The target is a bacterial RidA family protein.

Target sequence: MASTHKVPDILNVVKSSAPYSQVVQHENMLYVSGITGMDYEKGKLAGSDFESQARQAFVNISKILIECGSHMSKVIKTTVFLCDAENFDEMNNLYKEYFPKNPPARSTPIVGLPIDTLHISIECVAYID

Starting binder sequence: MLTEEERDFIIYFGAYARQFLRAFASFVRNPGSEAGLRDLERMRSNLELMELVVRYYERSQRR

The predicted pose of the binder on its target:
Amino acid sequence: MASTHKVPDILNVVKSSAPYSQVVQHENMLYVSGITGMDYEKGKLAGSDFESQARQAFVNISKILIECGSHMSKVIKTTVFLCDAENFDEMNNLYKEYFPKNPPARSTPIVGLPIDTLHISIECVAYID
Amino acid sequence: MLTEEERDFIIYFGAYARQFLRAFASFVRNPGSEAGLRDLERMRSNLELMELVVRYYERSQRR
Repeated sequence: MASTHKVPDILNVVKSSAPYSQVVQHENMLYVSGITGMDYEKGKLAGSDFESQARQAFVNISKILIECGSHMSKVIKTTVFLCDAENFDEMNNLYKEYFPKNPPARSTPIVGLPIDTLHISIECVAYID
Repeated sequence: MLTEEERDFIIYFGAYARQFLRAFASFVRNPGSEAGLRDLERMRSNLELMELVVRYYERSQRR
């Protein structure tokens, strides 16, 4: 048995039938697929505006990391996908709120997202101690 | 000397608590406004994060 690749069971994240895993664990590393501003308690986006979705996306990331035995302080890389460059400064202010110490490495591209109501999607890489 | 888990708790919980209090102070100035509703969102998200940090810390102490 030589596999070091694991896929953790994440109960508090929206399940998808799409052909990808929400989280993949390999050794002590977690690779988290793009997380949106979905409010899982309500079953819909937290709001139609950028701030509501961004805040919820960061909270969702924290929930996923906790479920996988990690934490926001263990995030080493993020990619923050934005649909509109006008949101860059606001995203930076929010990012600072959610990563108050030793912020991760980051790329912040402006892209189209496959669902047109989305304003933001965030993927990350974290570790488990 | 503090463990890494203790340092992370102090830093992250503290940051989220301060952000919560700043949002509350702002809310008190104009509670019925659109700005006040945004302050409530900020308060709620930081409260959720504080709860998650506590949960993570508790789990780290039970190991």

All structures here are computed, and every effect comes from comparing predicted interfaces, not from measurement.

The first variant makes the change N46→L in the binder's second helix, where the asparagine only grazes target R55 and E97. Predicted binding is essentially unchanged. The leucine finds no lasting partner, which suggests that a nonpolar side chain has little to settle against beside these charged residues. The starting design remains the current lead.

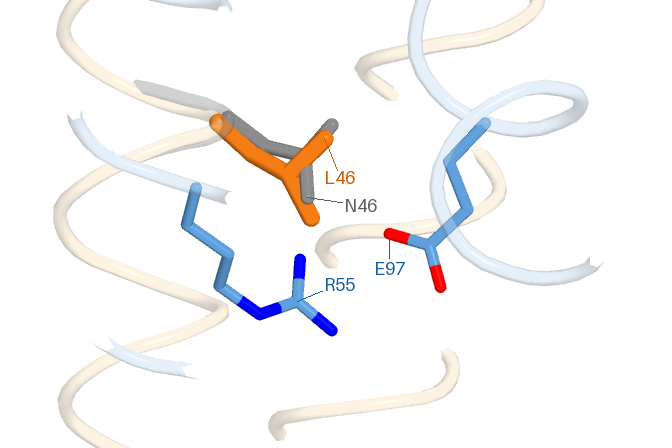
N46→L beside target R55 and E97, with the old side chain in gray, the new one in orange and target residues in blue. These views use one predicted model apiece and draw its polar contacts as dashes; a bond that most other predictions lack is treated as absent in the text.

E4→K/A15→Y alters the first helix. Binder E4 forms a salt bridge with target K74 while lying near the like-charged D129, and binder A15 rests against target P100. This variant is predicted to bind worse and is dropped. It has no reliable placement on the target, so its contacts cannot be read. The charge reversal, a large ring crowding the proline, or both could be responsible.

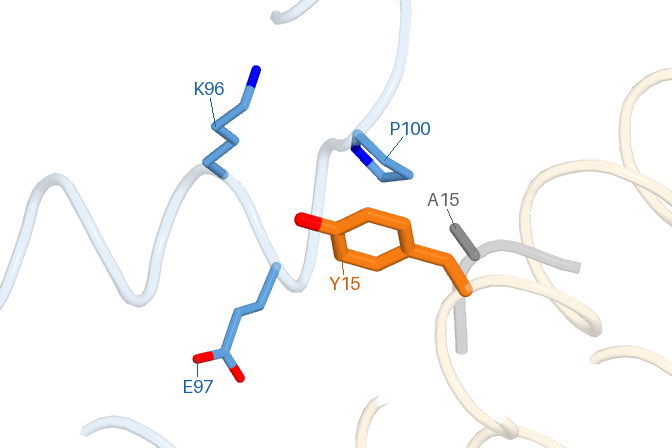
A15→Y with target K96, E97 and P100.

In the second helix, L49→M replaces a leucine that lies against target V59 and Y98. The predicted effect is strongly positive, and the variant becomes the current lead. Methionine keeps both contacts and also reaches target S62 and M72, while binder N46 gains a hydrogen bond to target E97. A longer, unbranched and flexible side chain probably fits this largely nonpolar recess more fully than leucine can.

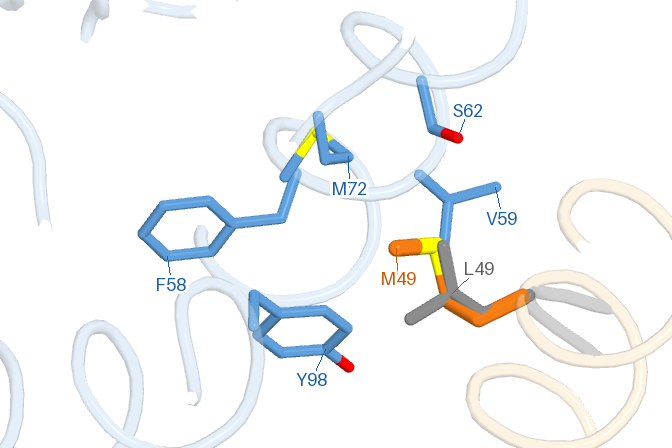
L49→M among target F58, V59, S62, M72 and Y98.

One helical turn along, L52→W changes a leucine that touches S62, K63 and I66 on a target helix. The variant is predicted to bind about as well as the current lead and is not kept. Tryptophan retains target K63 and I66 but exchanges S62 for E67. The larger ring seems to shift the contact along the helix without improving it.

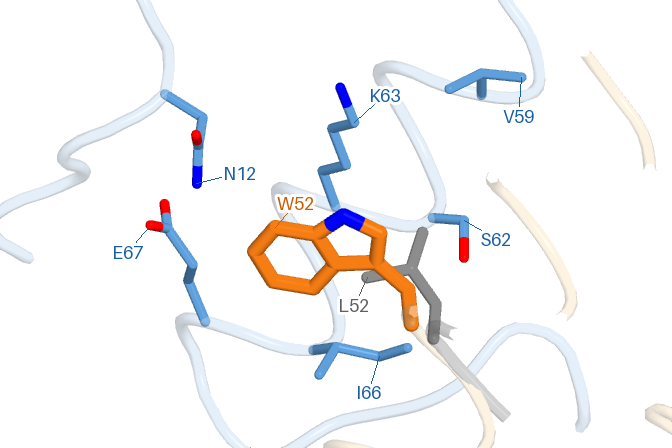
L52→W with target S62, K63, I66 and E67.

R42→W removes an arginine with mixed surroundings: it forms a salt bridge with target E51 but lies against the positively charged target R55. The predicted effect is neutral, so arginine stays. Tryptophan still touches R55 and donates a hydrogen bond to target E97, while binder Q19 loses its bond to that residue's backbone. Relief from repulsion and the new bond may roughly offset what is given up.

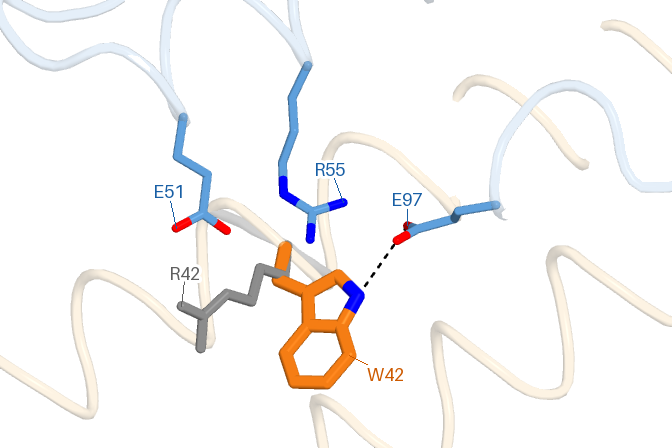
R42→W near target E51, R55 and E97.

Y12→Q/L52→Y involves both helices. Binder Y12 lies across target loop residues H71, M72, S73 and P100 and hydrogen-bonds to the backbone of K101; binder L52 touches target S62, K63 and I66. The pair is predicted to bind far more weakly and is discarded. No dependable bound arrangement emerges. Since position 52 has already accepted a large ring, loss of Y12 is the likelier cause, although this variant cannot separate the two changes.

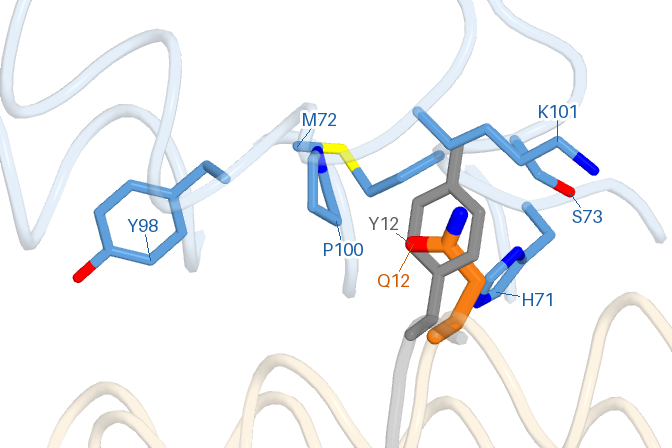
Y12→Q with target H71, M72, S73, P100 and K101.

Q19→H/L52→H introduces two histidines. Binder Q19 touches target E97 and hydrogen-bonds to its backbone, and binder L52 again starts against target S62, K63 and I66. This variant is predicted to bind more tightly and becomes the current lead, carrying M49 with it. H19 touches E97 without the backbone bond, whereas H52 keeps the leucine's contacts and adds a hydrogen bond to S62. Elsewhere, binder R55 gains a salt bridge with target E67, and binder D8 loses a hydrogen bond to target S73. A compact ring that both packs and bonds plausibly suits the partly polar site around position 52, but the gain belongs to the pair.

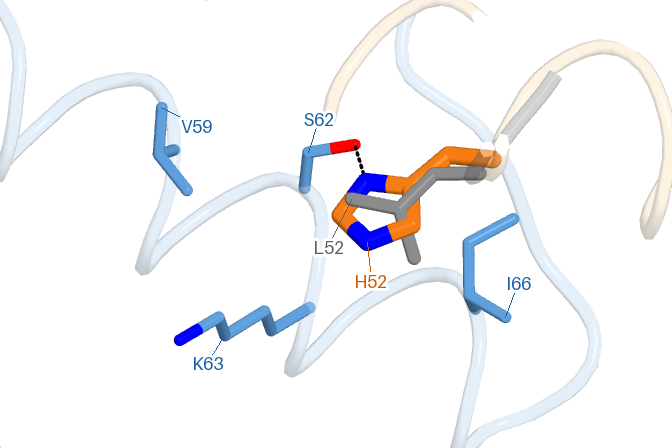
L52→H beside target V59, S62, K63 and I66.

Two tyrosines are exchanged in Y16→W/Y56→Q. Binder Y16 sits against target Y98 and P100 and hydrogen-bonds to the Y98 backbone, while binder Y56 covers target I66, S70, H71 and K74. The predicted effect is strongly negative, and neither change is adopted. The binder no longer has a well-defined position on the target. Tryptophan may be unable to reproduce the tyrosine's bonding geometry, and glutamine lacks a broad ring face, so either change could contribute.

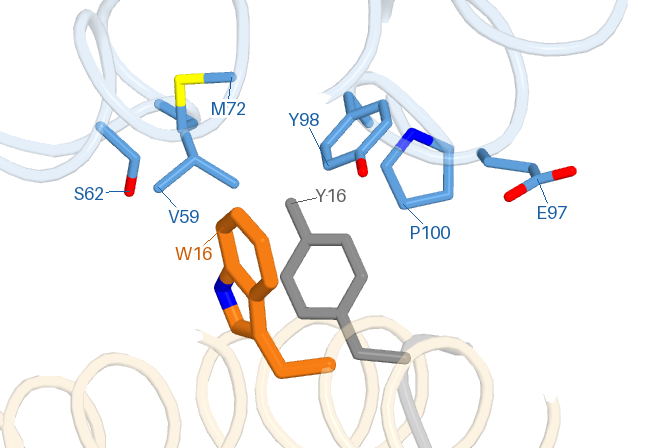
Y16→W with target M72, E97, Y98 and P100.

Y12→E, made alone, replaces the ring that spans target H71, M72, S73, P100 and K101 and bonds to the K101 backbone. The variant is predicted to bind more weakly, and the tyrosine is retained. Glutamate merely brushes H71, S73, P100 and K101. A negative charge near the lysine apparently cannot substitute for an aromatic surface that bridges two target loops.

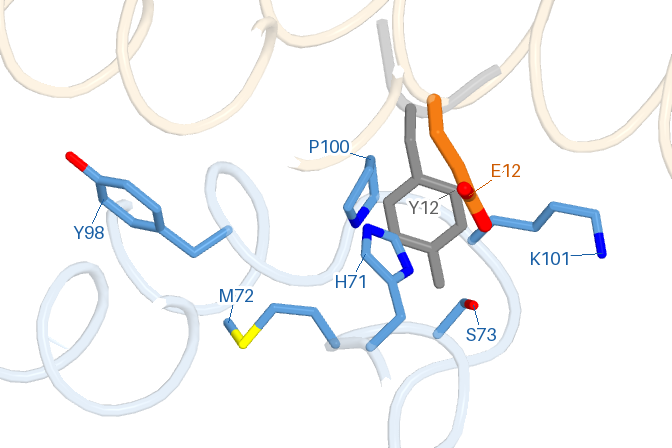
Y12→E among target H71, M72, S73, P100 and K101.

With E48→Y, a ring takes the place of a glutamate that touches target V59. Predicted binding hardly moves, and the current lead stands. Tyrosine touches the same valine and nothing new, so its additional surface probably goes unused.

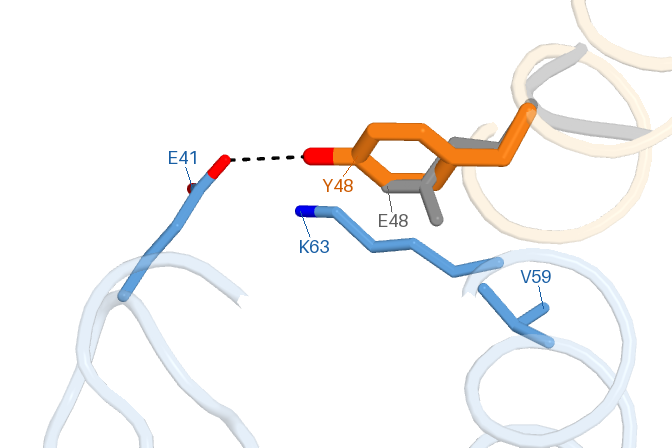
E48→Y near target V59 and K63.

Y16→V substitutes a short, branched side chain for the tyrosine that contacts target Y98 and P100 and bonds to the Y98 backbone. This single change is predicted to bind far worse and is set aside. The modelled complex is too uncertain to show new contacts, but the loss can be assigned to position 16. Valine has neither the reach nor the hydroxyl of tyrosine, and probably forfeits packing and hydrogen bond together.

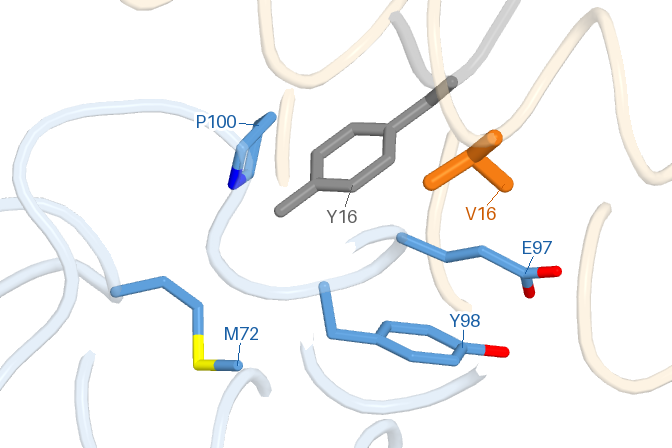
Y16→V with target M72, E97, Y98 and P100.

Near the end of the second helix, R59→L replaces an arginine that hydrogen-bonds to the backbone of target I66. The variant is predicted to bind neither better nor worse and is not carried forward. Leucine makes only glancing contact with I66. The lost bond appears to be worth little, perhaps because water competes readily for such bonds at the edge of an interface.

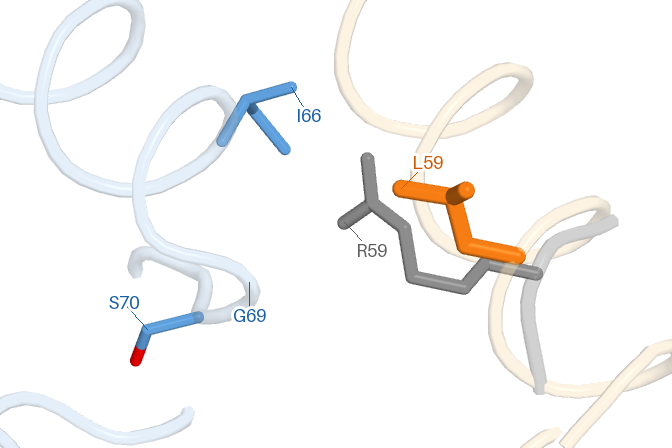
R59→L beside target I66, G69 and S70.

In E4→M/Y16→E, the first change removes a glutamate that now pairs with target K101, and the second removes the tyrosine lying on target Y98 and P100. The predicted effect is large and negative, leaving the current lead in place. M4 scarcely reaches K101, and E16 sits against target E97, acid beside acid. Lost ring contacts and added repulsion would fit the earlier sensitivity of position 16, though the missing salt bridge may also matter.

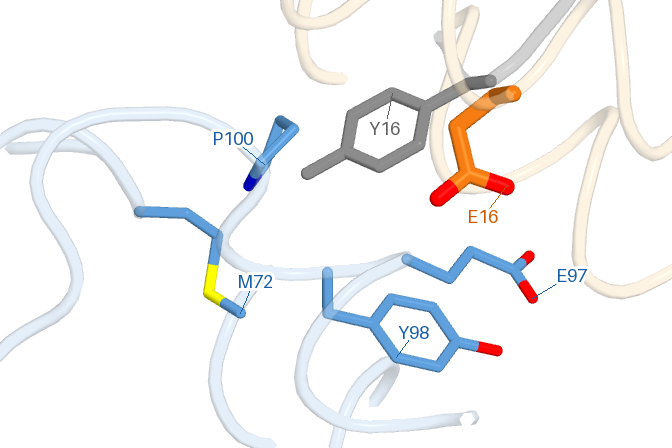
Y16→E with target M72, E97, Y98 and P100.

E41→L/S45→I makes two polar positions in the second helix nonpolar. Binder E41 touches and hydrogen-bonds to target S52, and binder S45 hydrogen-bonds to target Y98. No appreciable difference in binding is predicted, and both original residues stay. Leucine still touches S52, while isoleucine contacts target R55, Q56, V59 and Y98. Both original hydrogen bonds disappear, although binder N46 forms one to Y98. The wider nonpolar contact may simply repay the polar interactions it displaces.

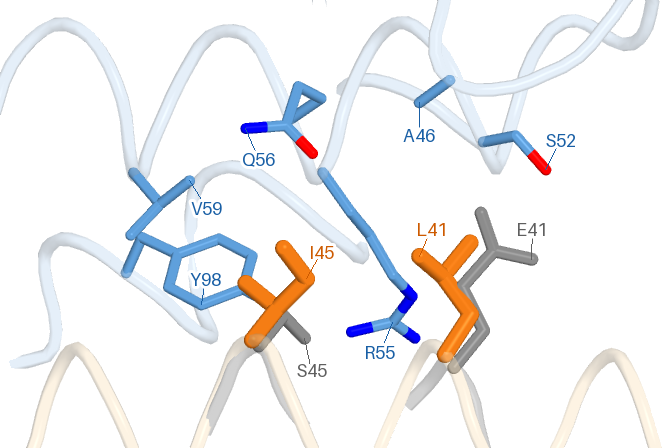
E41→L/S45→I with target S52, R55, Q56, V59 and Y98.

Y16→G/E41→M changes the tyrosine that meets target Y98 and P100, along with the glutamate bonded to target S52. This variant is predicted to bind much more weakly and is rejected. Glycine makes no persistent contact, whereas methionine lies along target E51, S52 and R55. Binder D8 and Y12 also lose their hold on target K101. Removing the ring, and placing flexible glycine in a helix, probably unsettles this side of the interface, although methionine's share is not isolated.

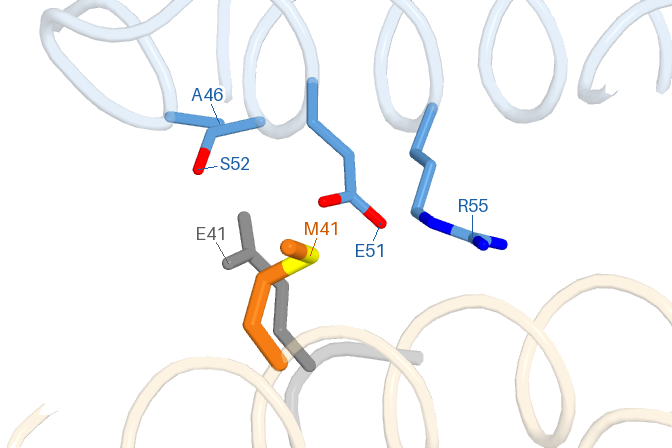
E41→M near target A46, E51, S52 and R55.

D8→N neutralizes an aspartate that forms a salt bridge with target K101. The predicted effect is negligible, and aspartate is kept. Asparagine hydrogen-bonds to the same lysine, and binder E5 picks up a salt bridge with target K74. A neutral polar group seems sufficient here, at least with another charge pair forming nearby.

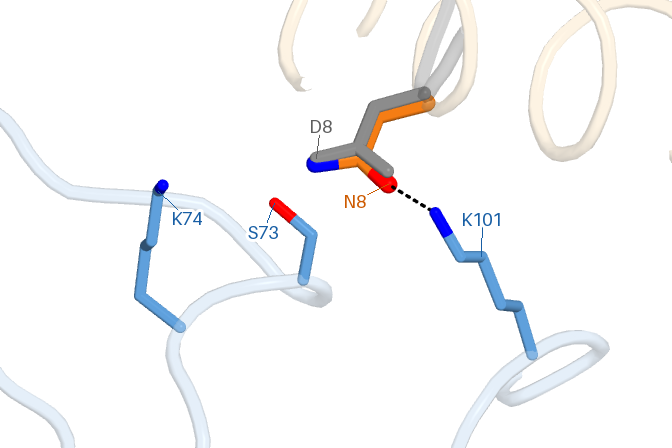
D8→N beside target S73, K74 and K101.

H19→F/Y56→D replaces the histidine touching target E97 and the tyrosine spread over target I66, S70, H71 and K74. Together the changes are predicted to make binding far worse, and they are not retained. Phenylalanine still touches E97. Aspartate keeps H71 and forms a salt bridge with K74, but gives up I66 and S70. Because position 19 keeps its partner, the missing ring at 56 is the more plausible cause, with the new charge pair failing to compensate.

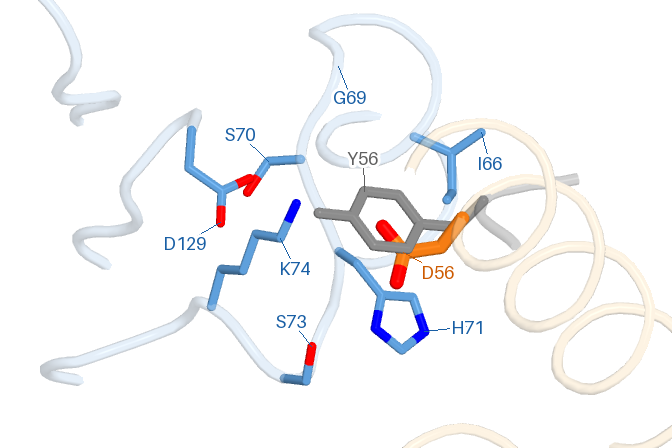
Y56→D with target I66, S70, H71 and K74.

The best design overall carries Q19→H/L49→M/L52→H and is predicted to bind far more tightly than the starting binder, with a confidently modelled interface.

Final binder sequence: MLTEEERDFIIYFGAYARHFLRAFASFVRNPGSEAGLRDLERMRSNLEMMEHVVRYYERSQRR

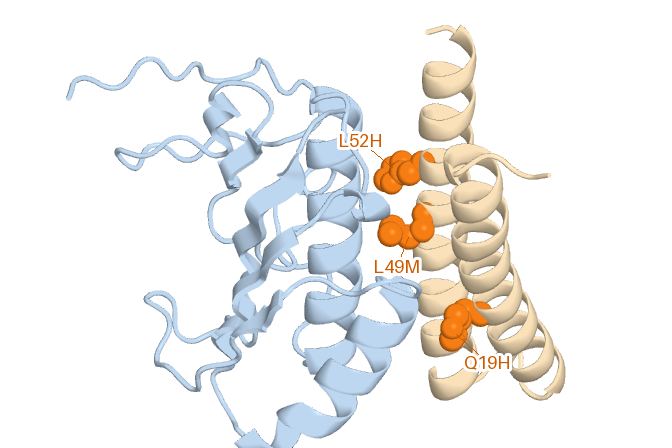
The final complex, with the target in pale blue, the binder in pale orange and the side chains of binder H19, M49 and H52 as orange spheres.

For this target, the predictions favor a binder that combines broad aromatic contacts with a closely fitted nonpolar side chain. Binder position 49 prefers flexible methionine to leucine for reaching among target V59, S62, M72 and Y98. Positions 12 and 16 favor tyrosine, whose ring packs while its hydroxyl can bond to the target backbone, at K101 and Y98 respectively. Single changes support all three preferences. Paired changes suggest, less firmly, keeping tyrosine at 56 over target I66 and the adjoining loop, and using histidine at 52, where it bonds to target S62, together with histidine at 19.

Binder positions 8, 41, 42, 45, 46, 48 and 59 tolerate the replacements tried, but extra bulk or nonpolar surface among them brings no predicted gain. The changes to avoid are those that trade the tyrosines at 12, 16 and 56 for smaller or acidic side chains, even where a target lysine offers a salt bridge in return.